Researcher: How does a nanobody hold a site where greasy strand side chains lie beside charged and polar ones? The target is a bacterial regulatory protein, possibly just one domain of it.

Target sequence: MAAVTTEVLNIGFGNVVLRPRIVAILSARSSKDSKAVFSEPMKRLRDDAREAGRLVDATCGRRTQTLIVTDSGHVILSAIQSSTLAQRLGGSDEIRERT

Starting nanobody: QVQLVESGGGSVQAGGSLRLSCAASGNVRSILTAGWFRQAPGKEREGVAALQTLTLNTYYADSVKGRFTVSLDNAKNTVYLQMNSLKPEDTALYYCAAVERLLSSLERFARSKLYWGQGTQVTVSA

Modelled complex:
């Protein structure tokens, strides 16, 4: 069985995305005034994808934490934090970079 | 601009297994839903299984659930149909099909304008 592979990223609730099709892992939230809020650039990215018919919602109704951009121009919403998804991608220390 | 070539058909006794392959060529990155249809003699073509190429989500006809598995080898641009516990009523011409849209049901896949393969025969004897 080749199913236990580094080929997919687990994005929560039994959903996966094919790693070679991922262009970016983007945090939906940013800190503004000591509060994590859905950032305006990420809201626009989500809304543009929805308008184009390229939005995939994999949050199962939970708060969106991450937008996953694919090479087909789809945006996939996940309730998993972007740092967690980055670690699942193989734990690139470049992505996890200490400030 | 996308071509699909099936292989792996053949004859098998009931209870047996076969794996069909569908190799895609051309603008394969544009394919977002792929899957399988079948047509038995005297019957209309029916959807069997479909797979989203971005997310690997799968959809099956009720008659094949638990027996058939659709899968993707992205490196080879190939979609498979593993057929287990085959029955004589699975006898049909099986077609690979694909579309440039990300679809979330077998019904929507069946209603779409699809790229089609040439078909491969599966015959299941009692």
């Amino acid at each position: 069985m080749a199913a236990v592979t580094t080929e997919v990223l687990n994005i929560g609730f039994g959903n996966v995305v094919l790693r070679p099709r991922i262009v970016a892992i983007l945090s939906a939230r940013s800190s503004k005034d000591s509060k994590a809020v859905f950032s305006e650039p990420m809201k626009r990215l989500r809304d543009d994808a929805r308008e184009a018919g390229r939005l995939v919602d994999a949050t199962c109704g939970r708060r969106t934490q991450t937008l996953i951009v694919t090479d087909s121009g789809h945006v996939i919403l996940s309730a998993i934090q972007s740092s967690t998804l980055a670690q699942r991608l193989g734990g690139s220390d470049e992505i996890r970079e200490r400030t | 601009q996308v071509q699909l070539v099936e292989s792996g058909g053949g004859s098998v006794q009931a209870g047996g297994s076969l794996r069909l392959s569908c190799a895609a060529s051309g603008n394969v990155r544009s394919i977002l839903t792929a899957g399988w249809f079948r047509q038995a003699p005297g019957k209309e073509r029916e959807g069997v299984a479909a797979l989203q190429t971005l997310t690997l989500n799968t959809y099956y006809a009720d008659s094949v659930k638990g027996r058939f598995t659709v899968s993707l080898d992205n490196a080879k641009n190939t979609v498979y149909l593993q057929m287990n516990s085959l029955k004589p009523e699975d006898t049909a011409l099986y077609y690979c099909a694909a579309v440039e849209r990300l679809l979330s049901s077998l019904e929507r896949f069946a209603r779409s304008k699809l790229y089609w393969g040439q078909g491969t025969q599966v015959t299941v004897s009692a």

Modeller: It has to cover nonpolar surface while giving partners to the polar groups it shields from water. Every structure and outcome here is a computed prediction, with no experimental check. Numbering runs sequentially along each chain, not by an antibody scheme.

In CDR1, the binder's Arg29 forms a salt bridge with target Asp71 and a backbone hydrogen bond to target Arg21, whose like charge is close by. Binder Leu32 rests on target Ser72. In CDR2, Leu54 pairs its backbone with that of target Leu18 and lies against the target's Arg21, Thr70 and His74, while binder Leu56 covers target Val16 and Leu18. Framework Asn74 also meets target Leu18, and Leu102 in CDR3 leans on target His74.

Researcher: Take the best design so far as the parent. What does Arg29Ser/Leu54Ile/Asn57Gly do?

Modeller: It scores far below the parent, with no reliable binding pose. Serine cannot keep the salt bridge, isoleucine branches beside a hydrogen-bonded backbone, and glycine replaces a residue that only grazes target Asn15. Their effects cannot be separated.

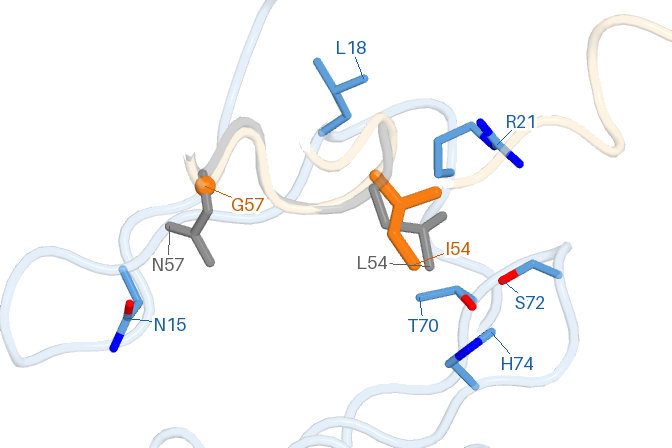
Leu54Ile and Asn57Gly near target Asn15, Leu18, Arg21 and His74, with old side chains gray, new ones orange and target residues blue. These views use one predicted model apiece and draw its polar contacts as dashes; some don't hold up in repeat predictions, and the text doesn't count them.

Researcher: And Thr58Pro, in CDR2?

Modeller: It scores about level with the parent and is not kept. Neither residue steadily touches the target. Elsewhere, binder Arg29 no longer crowds the charge of target Arg21, and binder Leu56 leaves target Val16, changes that may offset each other.

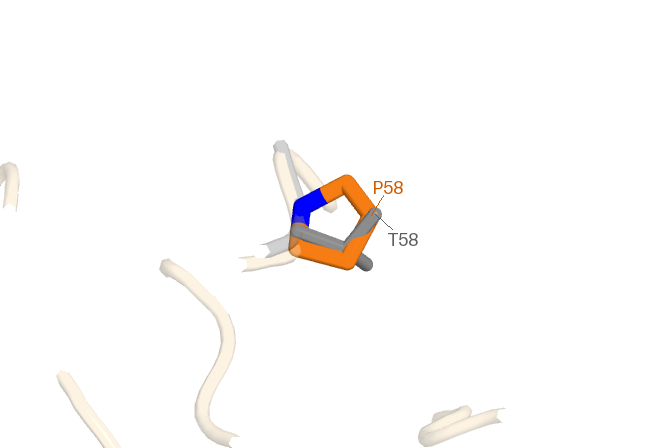
Thr58Pro, with no target residue near enough to draw.

Researcher: What about Leu56Gln?

Modeller: That variant scores far below the parent. Leucine covers target Val16 and Leu18, whereas glutamine yields no dependable pose. An amide probably pays to shed its water there and gets little back from hydrocarbon neighbours.

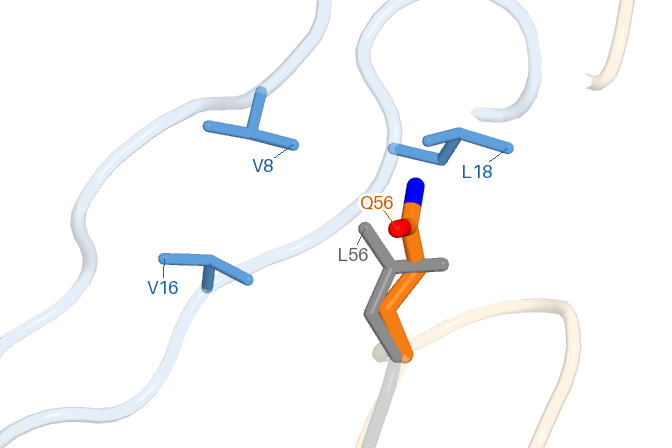
Leu56Gln laid onto the parent's pose, by target Val8, Val16 and Leu18.

Researcher: How does Thr58Pro/Leu102Ile/Ser104Asn fare?

Modeller: It scores below the parent, and its placement is uncertain. Of the replaced residues, only Leu102 has a steady partner, target His74. Isoleucine's different branching may fit that ring less well, though the edit is not isolated.

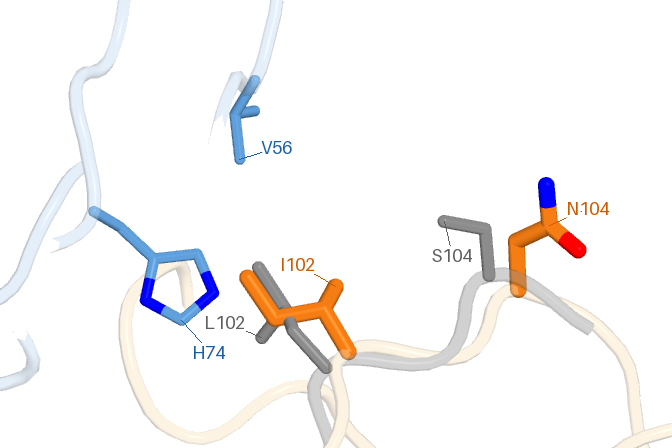
Leu102Ile and Ser104Asn, with target Val56 and His74.

Researcher: Next, Arg29Lys/Leu56Tyr/Asn57Gln?

Modeller: This scores far below the parent, without a settled pose. Lysine keeps the charge facing target Asp71 but lacks arginine's forked hydrogen-bonding head. Tyrosine brings bulk and a hydroxyl toward target Val16 and Leu18, and glutamine lengthens a marginal residue. Any of them could matter.

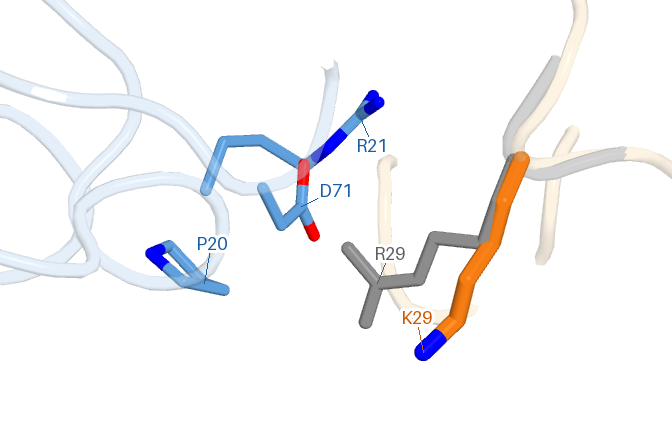
Arg29Lys overlaid on the parent's pose, near target Pro20, Arg21 and Asp71.

Researcher: What happens with Ile31Val/Leu32Pro/Leu54Ile?

Modeller: The variant scores far below its parent and finds no clear position on the target. Ile31 only brushes target Arg21, so the likelier causes are proline constraining CDR1 where it meets target Ser72, or isoleucine reshaping the contact with target Thr70 and His74.

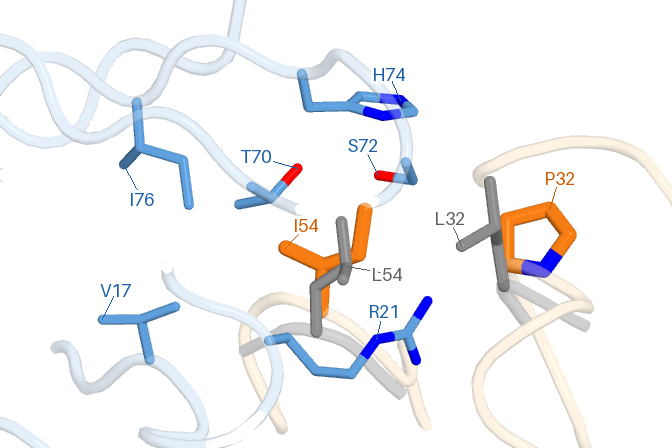
Leu54Ile and Leu32Pro on the parent's pose, with target Arg21, Thr70, Ser72 and His74.

Researcher: And Leu54Arg/Asn57Tyr/Leu102Phe?

Modeller: Together they score far below the parent, leaving the pose unresolved. Arginine would put a positive charge where leucine lies against target Arg21, a plausible source of repulsion. The two aromatic edits cannot be judged from this.

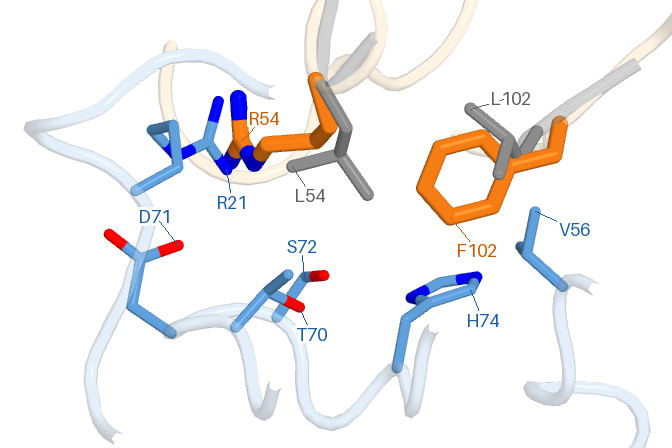
Leu54Arg and Leu102Phe on the parent's pose, near target Arg21, Val56, Thr70 and His74.

Researcher: What of Ile31Val/Leu56Asn/Leu102Phe?

Modeller: It scores far below the parent, with no trustworthy complex. Asparagine puts an amide where leucine covers target Val16 and Leu18, much as glutamine does. That could suffice, although the other edits may contribute.

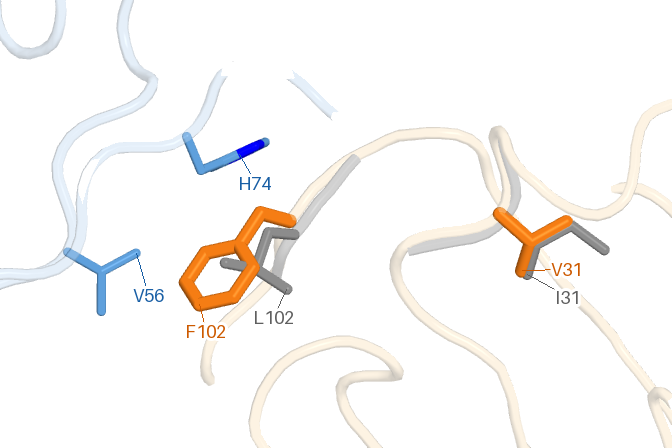
Leu102Phe and Ile31Val on the parent's pose, with target Val56 and His74.

Researcher: How about Leu102Asn alone?

Modeller: That edit scores far below the parent. Leucine sits against target His74, and with asparagine no convincing pose remains. This CDR3 position seems to need nonpolar surface to lay against the ring.

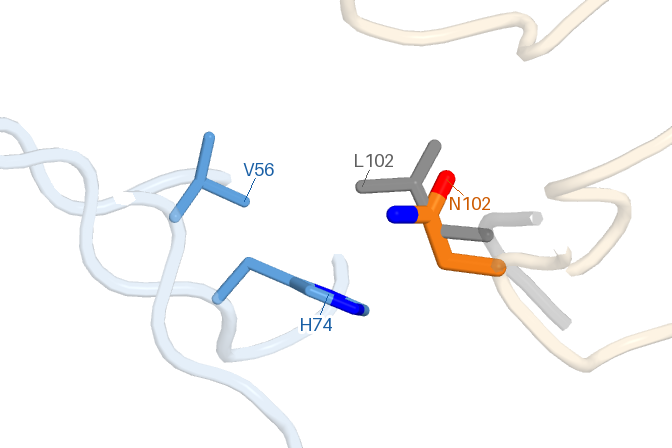
Leu102Asn beside target Val56 and His74.

Researcher: Then Leu32Arg/Thr55Ile/Leu102Val?

Modeller: The combination scores far below the parent and cannot be placed with confidence. Arginine adds charge by target Ser72, and valine has less reach toward target His74. Isoleucine replaces a threonine that skims the target's Val16, Val17 and Ile76, but its own effect is hidden.

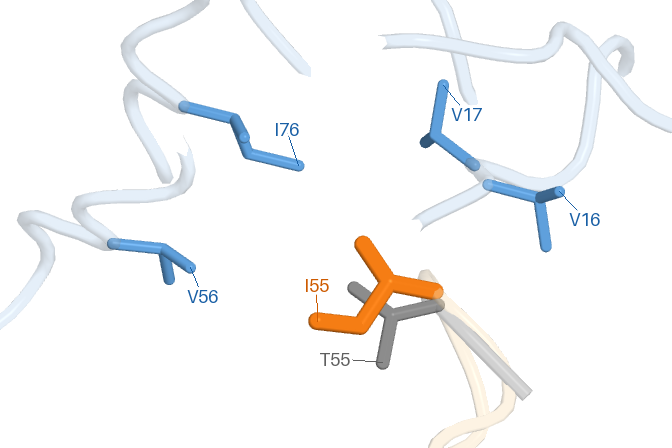
Thr55Ile laid onto the parent's pose, among target Val16, Val17, Val56 and Ile76.

Researcher: What does Thr53Leu do in CDR2?

Modeller: It scores above the parent and becomes the new parent. Threonine and leucine alike only graze target Leu18 and Arg21, so the contacts do not explain the gain. Leucine may help shape the loop next to binder Leu54.

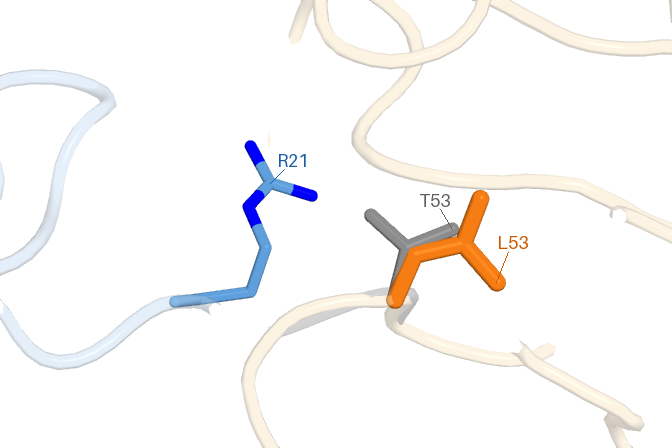
Thr53Leu near target Arg21.

Researcher: And Thr55Met?

Modeller: This variant scores above its parent, so Met55 joins Leu53 from here on. Where threonine hardly reaches the target's Val16, Val17 and Ile76, methionine settles against its Asn15, Val56 and Ile76. A long, flexible, nonpolar side chain apparently fills space that threonine leaves open.

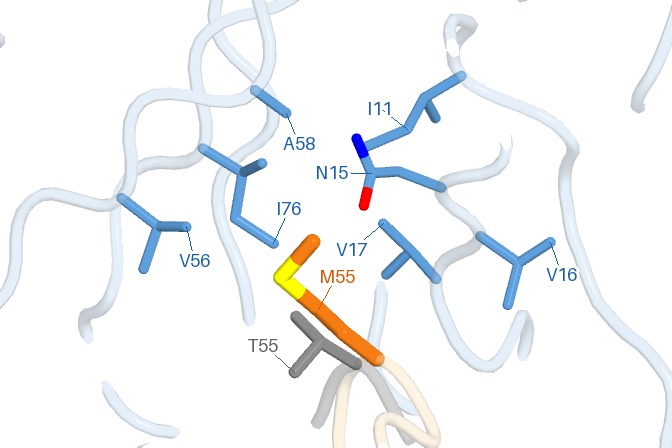
Thr55Met among target Ile11, Asn15, Val56 and Ile76.

Researcher: How does Arg29Tyr compare?

Modeller: It scores far below the parent. Tyrosine keeps the backbone hydrogen bond to target Arg21, but loses the salt bridge to target Asp71 and a hydrogen bond this parent makes to the backbone of target Pro20. Those losses seem to outweigh any relief from having no like charge beside Arg21.

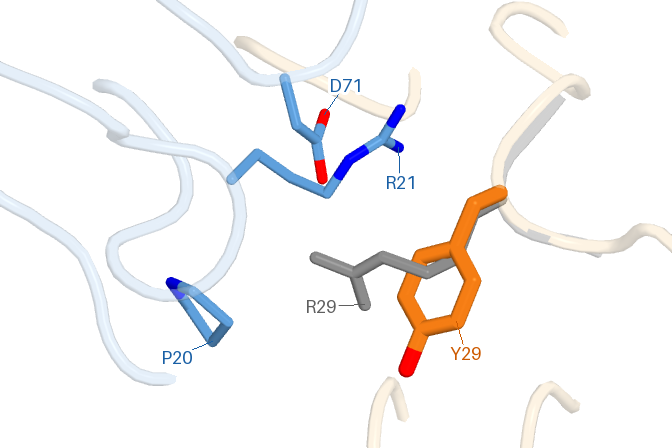
Arg29Tyr with target Pro20, Arg21 and Asp71.

Researcher: What about Val99Ala, in CDR3?

Modeller: It scores much the same as the parent, which stays. Neither side chain has a lasting target contact, so trimming this one appears to cost little.

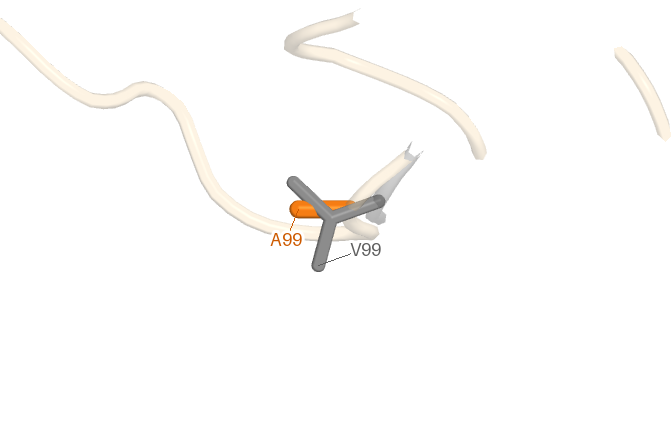
Val99Ala, with no target residue close enough to show.

Researcher: And Arg29Leu/Leu53Phe/Leu56His?

Modeller: The set scores far below the parent, with no firm pose. Leucine cannot replace arginine's bonds to target Asp71 and Pro20. Binder Leu53 is marginal to the interface, and binder Leu56 now only brushes target Val8. That makes position 29 a suspect, though either new ring could also disturb CDR2.

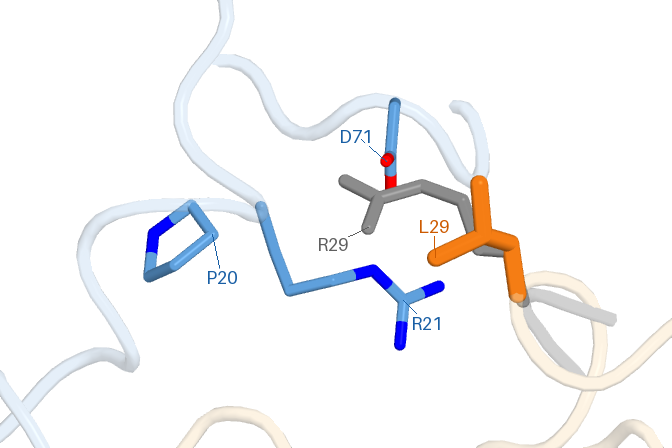
Arg29Leu on the parent's pose, by target Pro20, Arg21 and Asp71.

Researcher: How does Arg29Ala/Leu53Met/Leu54Ser do?

Modeller: It scores far below the parent, and its docking is uncertain. Alanine removes the salt bridge, while serine gives up most of the surface that leucine presses against target Arg21, Thr70 and His74. Those losses could mask whatever methionine does.

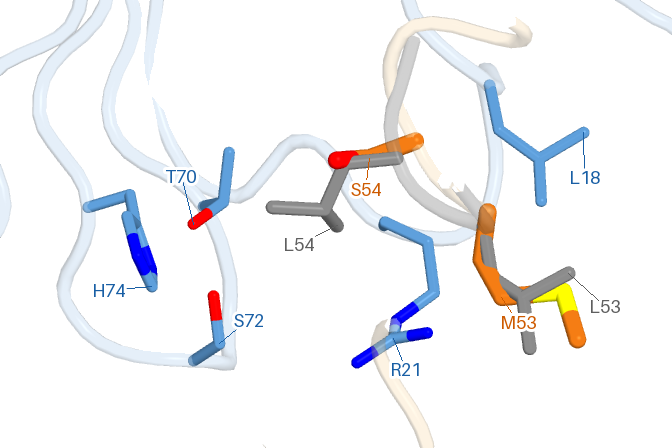
Leu54Ser and Leu53Met on the parent's pose, near target Leu18, Arg21, Thr70 and His74.

Researcher: What about reversing a charge with Arg29Asp?

Modeller: The reversal scores far below the parent and gives no credible pose. Aspartate might seem a partner for target Arg21, but it replaces the residue paired with target Asp71. It probably repels that carboxylate, and its side chain cannot donate the hydrogen bond to target Pro20.

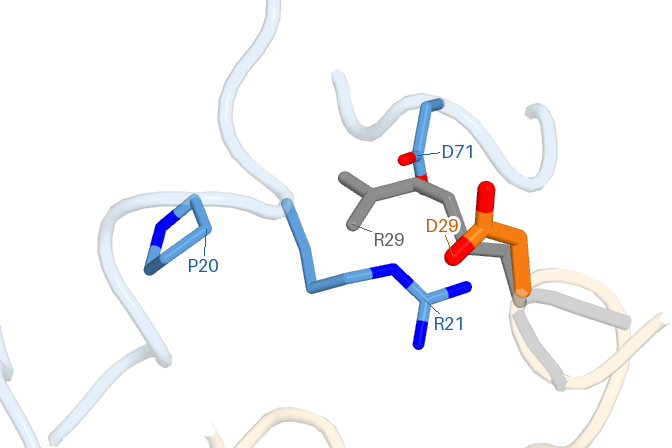
Arg29Asp overlaid on the parent's pose, with target Pro20, Arg21 and Asp71.

Researcher: And Thr58Pro/Glu100Gly/Leu102Phe?

Modeller: This scores above the parent, and all three edits are carried forward. Binder positions 58 and 100 have no steady target contact before or after. Phenylalanine keeps leucine's contact with target His74 and adds target Val56, which suits a broader nonpolar face. It is a plausible contributor, but no variant isolates it, and both earlier variants carrying it score far below their parent, perhaps through their other edits.

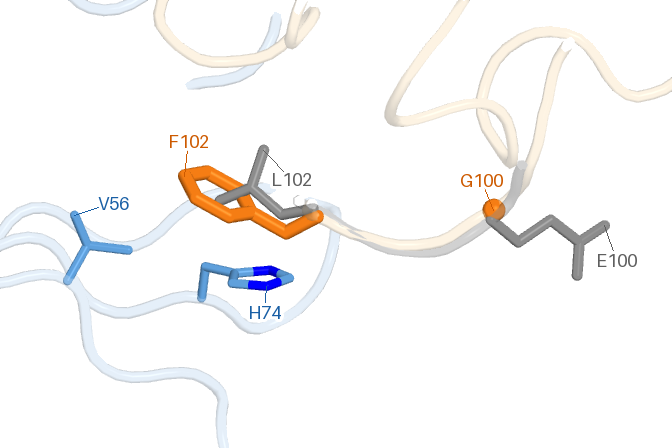
Leu102Phe and Glu100Gly, with target Val56 and His74.

Researcher: What does Leu32Gln do?

Modeller: It scores far below the parent. Leucine rests on target Ser72, while glutamine lies against target His74 instead. The new contact evidently does not compensate, perhaps because the amide is poorly satisfied there.

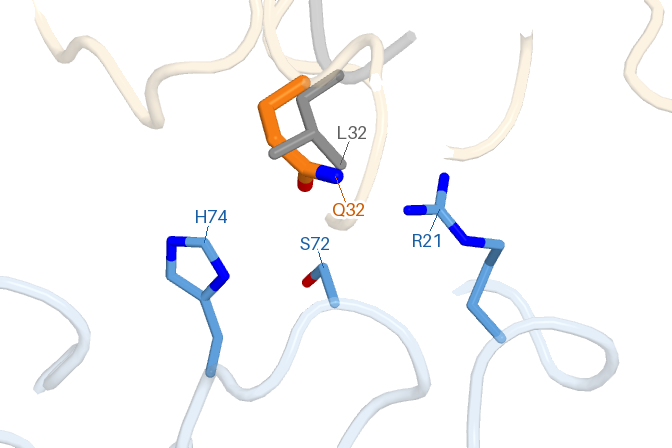
Leu32Gln near target Arg21, Ser72 and His74.

Researcher: Which design comes out best overall?

Modeller: The one carrying Thr53Leu/Thr55Met/Thr58Pro/Glu100Gly/Leu102Phe. It scores far above the starting nanobody, and its interface is predicted with confidence.

Final sequence: QVQLVESGGGSVQAGGSLRLSCAASGNVRSILTAGWFRQAPGKEREGVAALQLLMLNPYYADSVKGRFTVSLDNAKNTVYLQMNSLKPEDTALYYCAAVGRFLSSLERFARSKLYWGQGTQVTVSA

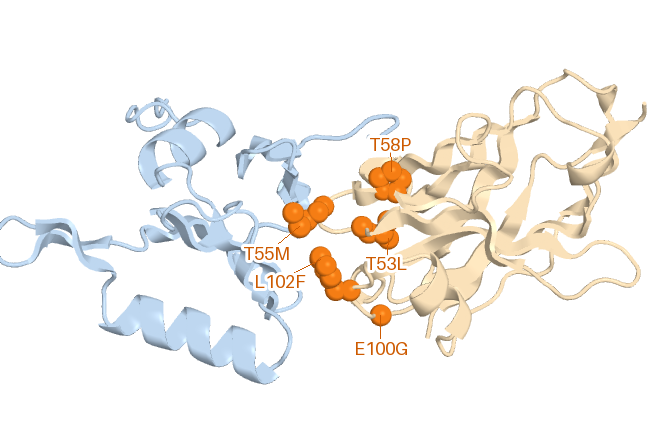
The final complex, with the target pale blue, the binder pale orange and side chains that differ from the start as orange spheres.

Researcher: So what does this target want from a binder?

Modeller: The predictions favor nonpolar side chains around a backbone pairing with target Leu18. Binder Leu54 makes that pairing and covers target Arg21, Thr70 and His74, though it is only ever edited in combination. Long, flexible Met55 reaches target Asn15 and Ile76, aromatic Phe102 spans target Val56 and His74, Leu32 rests on target Ser72, and framework Asn74 meets target Leu18. Leucine is also favored at 53, for reasons the contacts do not show.

They favor keeping binder Arg29 and Leu56 too, with a caveat: in the final model, Arg29 retains only its backbone hydrogen bond to target Arg21, and Leu56 is no longer a main contact. What they disfavor is an amide at binder position 32, 56 or 102, and tyrosine or a negative charge at 29.